Client: A leucine on a target strand meets a phenylalanine from an antibody's heavy chain. The target is ribonuclease P protein component 1 from an unclassified Bathyarchaeota archaeon, perhaps only one domain of it. The binder is an antibody Fv, with chains HC and LC, each numbered sequentially from its first residue.

Target sequence: MTPVTAENINRHELIGLNARVSGGNNKSQKKIKGSIVAETRNTLTLSNGKKEKTVSKGEASFIFNLGGTLVEVKGKTLIGRPEDRVKKKSKRDW

Starting antibody: VH: QVQLQQPGAEVVKPGASVRLSCKASGYTFIMFGINWVKQRPGQGLEWIGNITPLFDKVNHNEKFKSKATLTADTSSSTAYMQLSSLTSDDSAVYYCARPAKYERAFAYWGQGTTLTVSS VL: DVQMTQSPASLSVSVGETVTITCRASENIGKFLAWYQQKQGKSPQLLVYAASNLAAGVPSRFSGSGSGTQYSLKINSLQSEDFGSYYCQHTYNSPTTFGSGTKLEIK

The two are predicted to dock like this:
Amino acid sequence: MTPVTAENINRHELIGLNARVSGGNNKSQKKIKGSIVAETRNTLTLSNGKKEKTVSKGEASFIFNLGGTLVEVKGKTLIGRPEDRVKKKSKRDW
Amino acid sequence: QVQLQQPGAEVVKPGASVRLSCKASGYTFIMFGINWVKQRPGQGLEWIGNITPLFDKVNHNEKFKSKATLTADTSSSTAYMQLSSLTSDDSAVYYCARPAKYERAFAYWGQGTTLTVSS
Amino acid sequence: DVQMTQSPASLSVSVGETVTITCRASENIGKFLAWYQQKQGKSPQLLVYAASNLAAGVPSRFSGSGSGTQYSLKINSLQSEDFGSYYCQHTYNSPTTFGSGTKLEIK
Repeated sequence: MTPVTAENINRHELIGLNARVSGGNNKSQKKIKGSIVAETRNTLTLSNGKKEKTVSKGEASFIFNLGGTLVEVKGKTLIGRPEDRVKKKSKRDW
Repeated sequence: QVQLQQPGAEVVKPGASVRLSCKASGYTFIMFGINWVKQRPGQGLEWIGNITPLFDKVNHNEKFKSKATLTADTSSSTAYMQLSSLTSDDSAVYYCARPAKYERAFAYWGQGTTLTVSS
Repeated sequence: DVQMTQSPASLSVSVGETVTITCRASENIGKFLAWYQQKQGKSPQLLVYAASNLAAGVPSRFSGSGSGTQYSLKINSLQSEDFGSYYCQHTYNSPTTFGSGTKLEIK
């Protein structure tokens, strides 16, 4: 499995990654953190081991912990179904 | 300027514990992991583990899981590594290191602490 | 764990020569490889990350290359300040591991 990086995270599996909400309009949710346990086209669900919280991709930014390297990503760049986002076959569209 | 400051030397007796420090400056401490690396005299480098303060997350090399305890104090921007049940095999230089932004390679290194375990 | 096999263990060369240091990974590491220089008594310093990118301030006589399991660090026109030890490191997965090192001695 290719390791996740700042450059491939938009096209990488997100399930299992540590993440936290870092920005957006959501003042009280900006400290939501945990492992990603579910993804839909428009949402990420984070679990801290006790509670799960679902956050809209389009309204937030996320910091991902990539094994001690932190990458901040605008959630709108992560919009898309997981299978479409990860198996992007269209680099020849350029 | 990013700096990681470590004490130069520690001398301890076998069986004891020691806590090594790595004081960070010149950047936002919680936004980067701190890695610990061991180098025995005349030998190569071994990764011990890291701590990511923003997430309160520690990752260990399995080899060092029972030997090393990694912590961080965000109020003083200091990472710590406690080494327990010291033996002569623990005599080494211990470095702390931080990755470059968005990279996994270690761009910044402390000067290293030379630990001597001597009876 | 990914194991890094580095060669040669030591090398004695003259200023102005070109040297190549190699690392072999026990599995495909996808260019997640860094190179470090360590002068005697000093901390390691990053030379190359992601197999081929020079770190800030590193002279252009250094270059990294490779893919899959085979990687090289090349030093063109060796300078006297280049002596020391060199280490590769994979950053592919946990645990990250280092090569055994290459001691470069200048004659």

What surrounds that pair, and how firm is the evidence?

Consultant: The pair is target L70 and HC F55, in CDR-H2. F55 also lies against target N18, A19, R20, I63 and N65. From CDR-H3, Y102 reaches target A6, L70 and V71, while LC F32 and Y92 meet target P3. The surface mixes greasy residues with the positive charges of R20 and K33. Nothing here has been measured in a lab: the structures are predicted, and each effect is judged by how the prediction model scores the interface.

Client: The first step is the substitution HC M31F, in CDR-H1. What does a ring do there?

Consultant: Predicted affinity falls, so the parent sequence stays as it is. M31 only grazes target I63 and L70, and F31 has no position the model is sure of. Phenylalanine is bulkier and stiffer than methionine, which may make it harder to place here, though the contacts don't prove it.

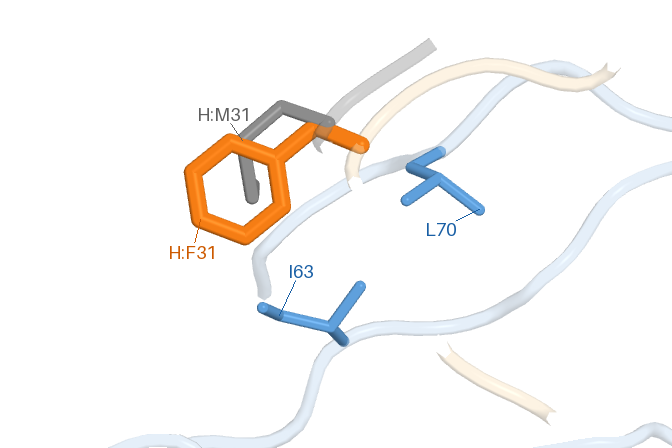
HC M31F, with the old side chain in gray, the new one in orange and target residues I63 and L70 in blue. Here and below, any dashes link polar atoms that lie close in one sampled model; a bond that most other predictions lack is treated as absent in the text.

Client: Next, HC L54M in CDR-H2. Does methionine suit the spot?

Consultant: It scores above the parent sequence, and M54 is carried forward. Both side chains pack against target R20, I63 and L70, but the backbone hydrogen bond at this position moves from R20 to K33. Elsewhere, the R104 side chain gains a hydrogen bond to the backbone of target L66, and F55 loses I63. Methionine's longer, flexible, still greasy chain plausibly suits this mixed patch.

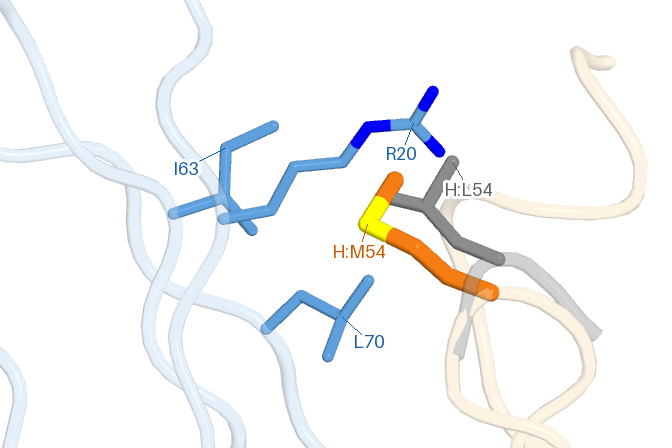
HC L54M beside target residues R20, I63 and L70.

Client: Two substitutions arrive together in this step: HC F32A in CDR-H1 and HC K57D in CDR-H2. What is the joint effect?

Consultant: Predicted affinity rises, and the parent sequence now includes A32 and D57. Position 32 makes only slight contact with the target before and after. K57 merely brushes target N18 and N65, whereas D57 hydrogen-bonds to N65, a polar partner for a polar side chain. Y102 also gains a side-chain hydrogen bond to the backbone of target E72, while R104 loses its bond to L66. That may help explain the gain, but the pair can't be separated.

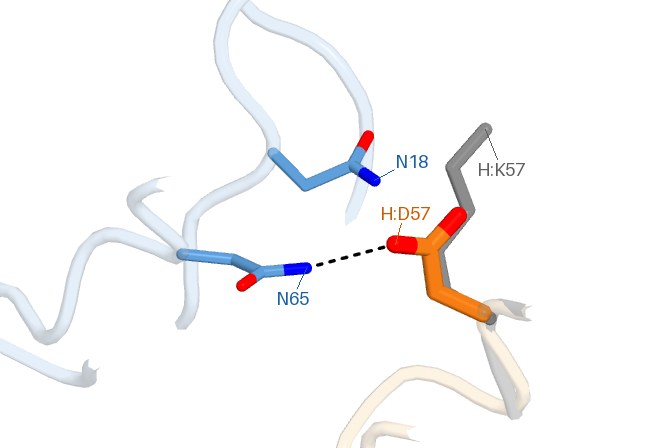
HC K57D beside target residues N18 and N65.

Client: The next step shortens a CDR-H3 side chain: HC Y102T. What happens?

Consultant: Predicted affinity drops sharply, and Y102 stays. The tyrosine packs on target A6, L70 and V71 and hydrogen-bonds to the backbone of E72; T102 keeps only A6. Threonine is probably too small to replace the ring's broad greasy contact.

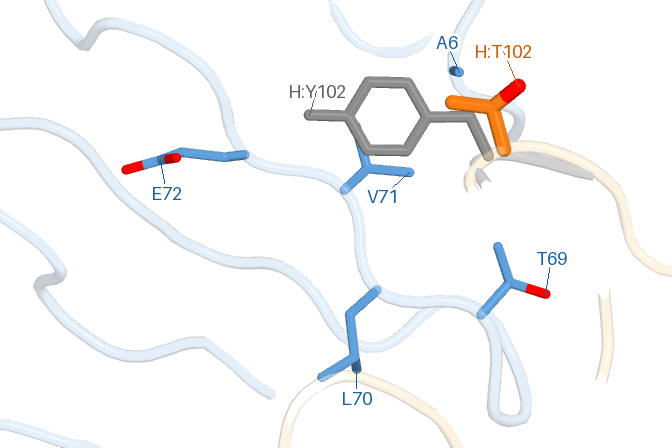
HC Y102T beside target residues A6, T69, L70, V71 and E72.

Client: HC P99L sits near the start of CDR-H3. How does leucine fare?

Consultant: Far below the parent sequence, which keeps P99. The proline lies lightly against target G68 and T69, and the leucine can't be placed with confidence. Its larger side chain may fit poorly here, but such light contacts don't account for so large a fall.

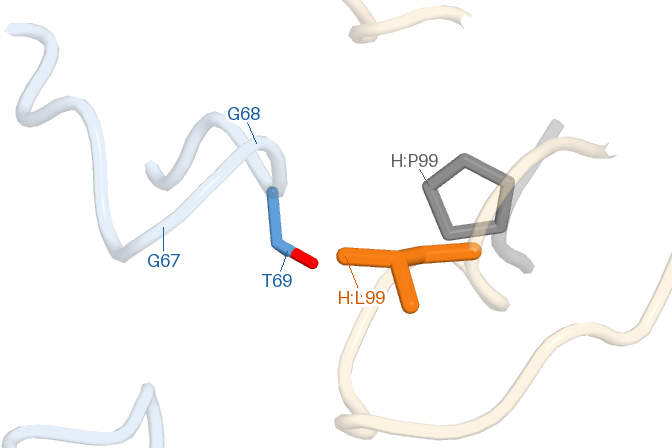
HC P99L beside target residues G67, G68 and T69.

Client: Back to CDR-H1 with HC M31T. Is a small polar side chain tolerated?

Consultant: This one scores below the parent sequence and isn't kept. M31 now packs on target I63; T31 loses that and only brushes L70. F55 picks up contact with I63, yet the score still falls. Threonine's shorter reach is one plausible reason.

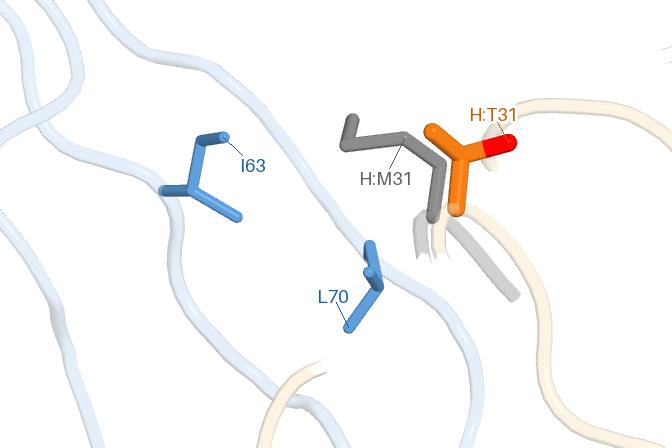
HC M31T beside target residues I63 and L70.

Client: This step changes both chains: HC Y102R in CDR-H3 and LC Y92K in CDR-L3. Do the new positive charges help?

Consultant: Together they lower predicted affinity, so both tyrosines remain. R102 holds on to target A6 but loses L70, V71 and the hydrogen bond to E72's backbone. K92 still packs on target P3, as Y92 does. The losses at HC 102 look like the likelier cause, but neither substitution is tested alone here.

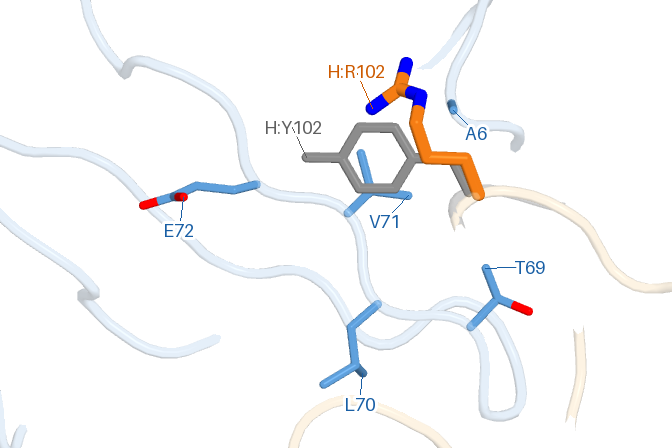
HC Y102R beside target residues A6, T69, L70, V71 and E72.

Client: What about a negative charge at the same heavy-chain position, HC Y102D?

Consultant: Predicted affinity falls again, and the parent sequence is unchanged. D102 touches A6 alone, giving up L70, V71 and the bond to E72's backbone. The backbone pairing between G33 and target G68 also disappears, although R104 now packs on T69. A small charged group is a poor substitute for an aromatic ring against greasy L70 and V71, which probably matters here.

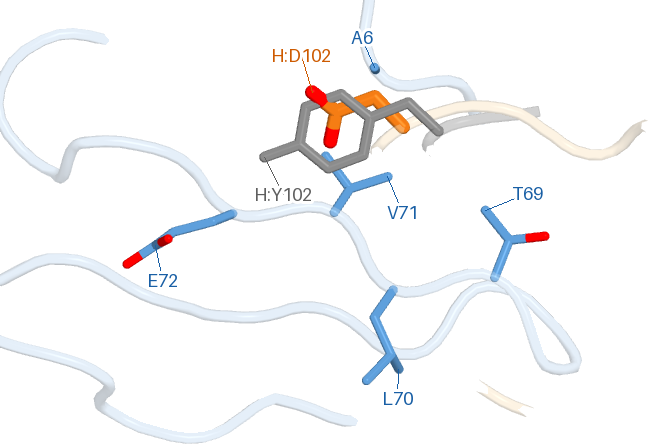
HC Y102D beside target residues A6, T69, L70, V71 and E72.

Client: HC A32H enlarges a CDR-H1 residue. Does the extra size register?

Consultant: Hardly: the score is about level, and A32 is retained. Alanine and histidine both make only glancing contact with target G68 and L70. T52 loses its packing on G68, with no clear cost. The position seems too peripheral for this change to matter much.

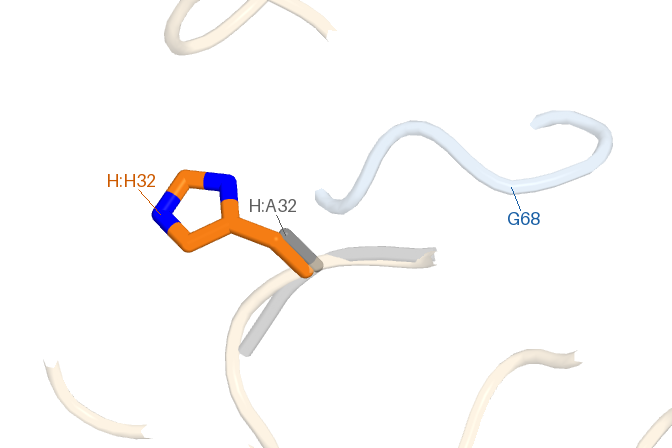
HC A32H beside target residue G68.

Client: HC D57L trades a charged CDR-H2 side chain for a greasy one. What is the result?

Consultant: Predicted affinity rises, and L57 enters the parent sequence. The surprise is that D57's hydrogen bond to target N65 is lost, leaving L57 in light contact with N18 and N65. Meanwhile P99 packs on target T69, and the backbones of A100 and Y102 gain hydrogen bonds to T69. The N65 bond is evidently not essential; the benefit may come through CDR-H3, though the contacts don't show how.

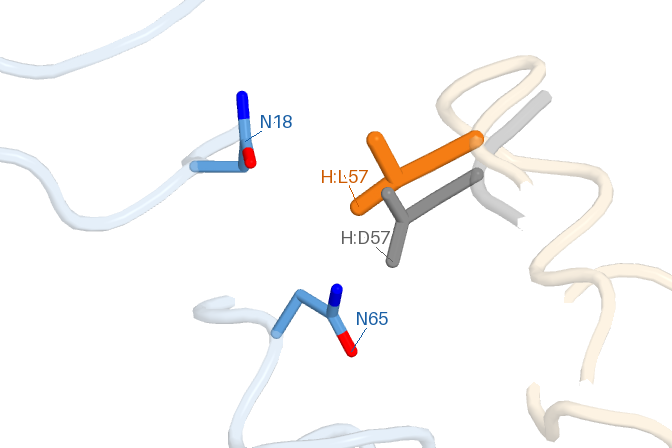
HC D57L beside target residues N18 and N65.

Client: LC Y92F removes just a hydroxyl in CDR-L3. Is it missed?

Consultant: Apparently not. The score is essentially unchanged, and Y92 is kept. Both rings pack on target P3, so the greasy face they share probably does most of the work.

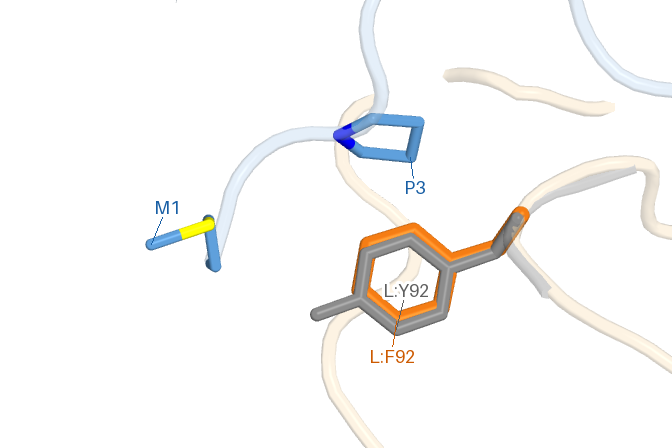
LC Y92F beside target residues M1 and P3.

Client: Another two-chain step: HC I30V in CDR-H1 with LC K31D in CDR-L1. What do they do?

Consultant: The pair scores below the parent sequence, and neither is adopted. I30 brushes target R20 and L70, while V30 reaches only L70. LC position 31 has no steady target contact with either residue. Y102 loses its hydrogen bond to E72's backbone, which may contribute, but the contacts don't say which substitution is responsible.

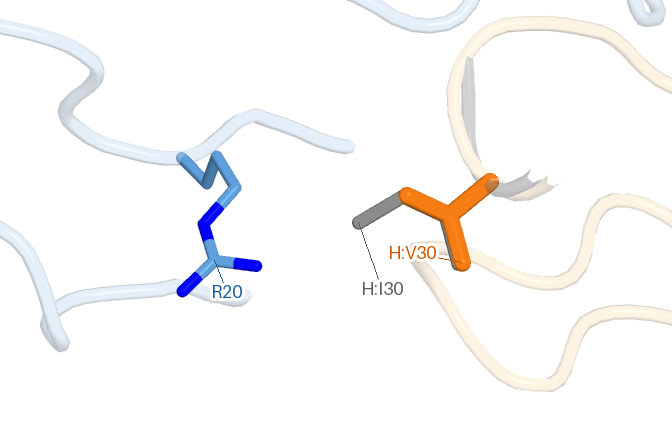
HC I30V beside target residue R20.

Client: And HC I30T on its own?

Consultant: It makes no real difference to predicted affinity, and I30 remains. T30 also loses the light touch on R20, so that contact seems dispensable. A backbone hydrogen bond from A100 to T69 goes too, again without a visible penalty.

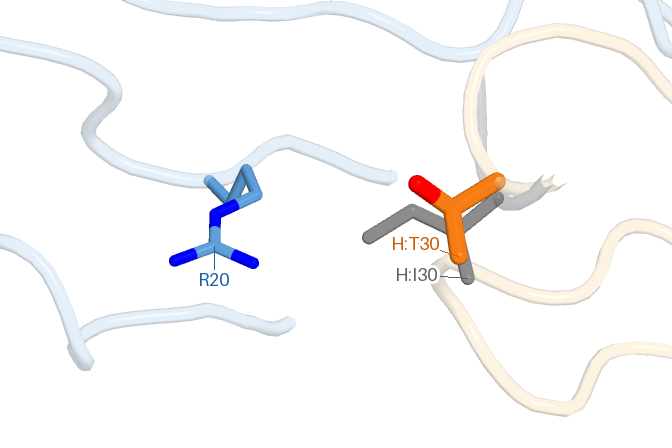
HC I30T beside target residue R20.

Client: HC A105Y puts a large aromatic residue late in CDR-H3. What follows?

Consultant: Predicted affinity rises, and Y105 joins the parent sequence. Neither residue has steady contact with the target, so any effect is probably indirect. Next door, R104 packs on target L66 and its side chain hydrogen-bonds to L66's backbone, while A100 loses its bond to T69.

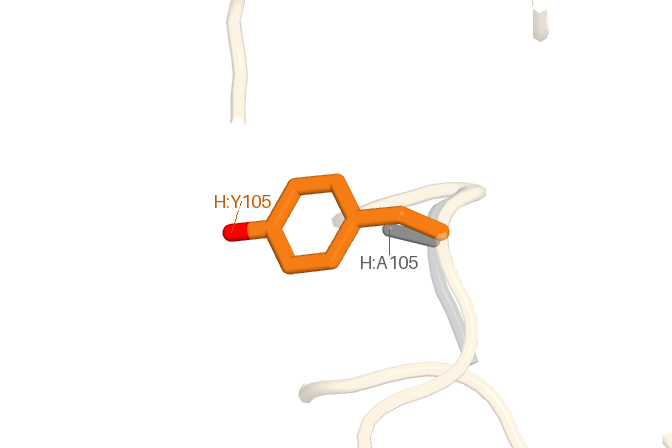
HC A105Y, with no target residue close enough to be drawn.

Client: This step replaces two aromatic heavy-chain residues: F55K in CDR-H2 and Y102M in CDR-H3. How does the pair score?

Consultant: Far below the parent sequence, which keeps both aromatics. F55 packs on target N18, A19, R20, K33, N65 and L70. Y102 covers A6, L70 and V71, with hydrogen bonds to T69 and E72. Neither replacement settles into a confident position. K55 would also bring positive charge towards R20 and K33, a likely handicap, but the two effects can't be divided.

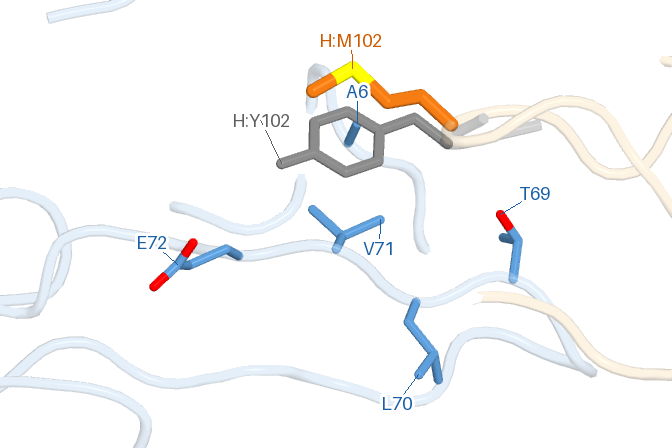
HC Y102M laid onto the earlier design's pose, beside target residues A6, T69, L70, V71 and E72.

Client: HC M31D places a negative charge in CDR-H1. Does it change the picture?

Consultant: Not noticeably; the score is about the same, and M31 stays. D31 gives up packing on target I63 for a slight touch on L70. Losing I63 is therefore not always costly, and the contacts don't explain why aspartate fares better than threonine did.

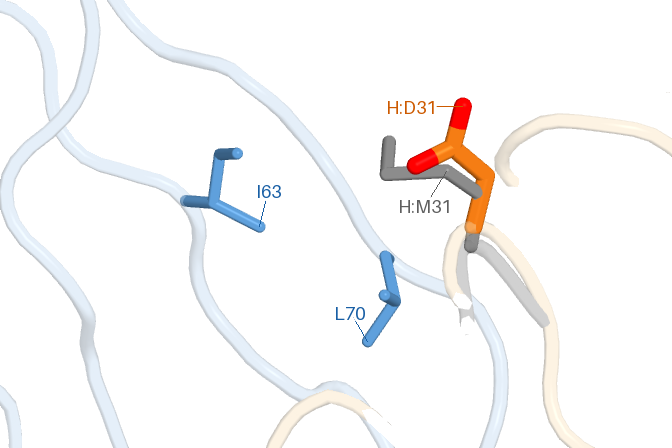
HC M31D beside target residues I63 and L70.

Client: HC F55L keeps CDR-H2 greasy but removes the ring. Is leucine enough?

Consultant: No: predicted affinity falls steeply, and F55 is retained. L55 still packs on N18, A19, R20 and N65 but loses K33 and L70. N50's bond to G67's backbone disappears as well. A new salt bridge between HC D56 and target K33 doesn't make up the difference. Leucine probably lacks the breadth of the aromatic ring.

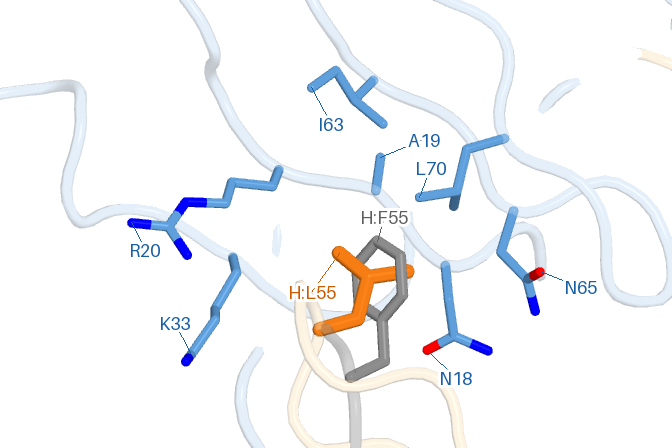
HC F55L beside target residues N18, A19, R20, K33, I63, N65 and L70.

Client: HC P99L returns, now against the updated parent sequence. Does the new background change its effect?

Consultant: The fall is large once more, and P99 stays. This time L99 packs on both G68 and T69, where P99 packs on T69 alone. Yet G33 loses its pairing with G68, N50 its bond to G67, and Y102 its packing on L70. The bulkier leucine may disturb its surroundings, so its own added contact doesn't pay.

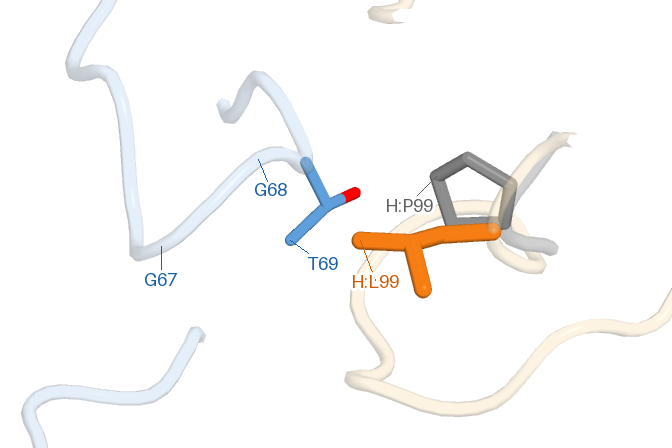
HC P99L in the later background, beside target residues G67, G68 and T69.

Client: Which sequence stands at the end?

Consultant: The best is the parent sequence with HC F32A, L54M, K57L and A105Y, predicted to bind far more strongly than the start.

Final antibody: VH: QVQLQQPGAEVVKPGASVRLSCKASGYTFIMAGINWVKQRPGQGLEWIGNITPMFDLVNHNEKFKSKATLTADTSSSTAYMQLSSLTSDDSAVYYCARPAKYERYFAYWGQGTTLTVSS VL: DVQMTQSPASLSVSVGETVTITCRASENIGKFLAWYQQKQGKSPQLLVYAASNLAAGVPSRFSGSGSGTQYSLKINSLQSEDFGSYYCQHTYNSPTTFGSGTKLEIK

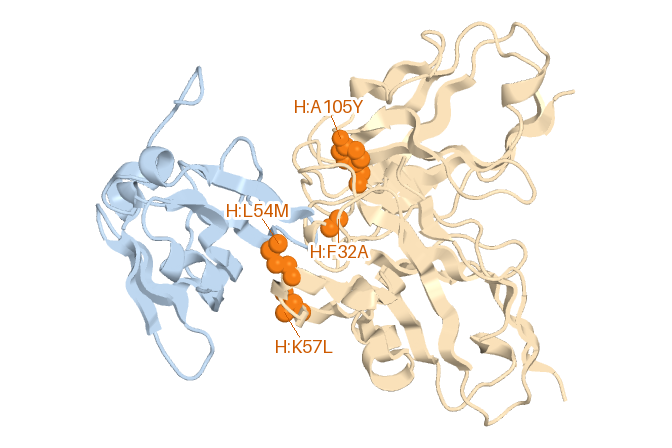
The whole final complex, with the target in pale blue, the binder in pale orange and the side chains that differ from the start as orange spheres.

Client: What does this target want from a binder?

Consultant: The predictions favor a broad aromatic at HC 55, spanning the strands from N18 to L70; even leucine falls well short. They favor tyrosine at HC 102, where the ring meets L70 and V71 and the side chain bonds to E72's backbone. Threonine and aspartate each fail to replace it, and arginine and methionine do poorly in joint steps. Proline is preferred to leucine at HC 99 in both backgrounds.

Around that core, methionine scores above leucine at HC 54, and leucine above aspartate at HC 57, so an extra polar contact isn't automatically a gain. Tyrosine at HC 105 helps without touching the target. On LC, tyrosine and phenylalanine at 92 serve P3 equally well.

HC 30 accepts threonine and HC 32 accepts histidine with little change. HC 31 gives no simple rule: phenylalanine and threonine lower the score, while aspartate leaves it level. What the predictions advise against is trimming or charging the aromatic at HC 102, shrinking the one at HC 55, or judging a substitution by its own new contacts alone.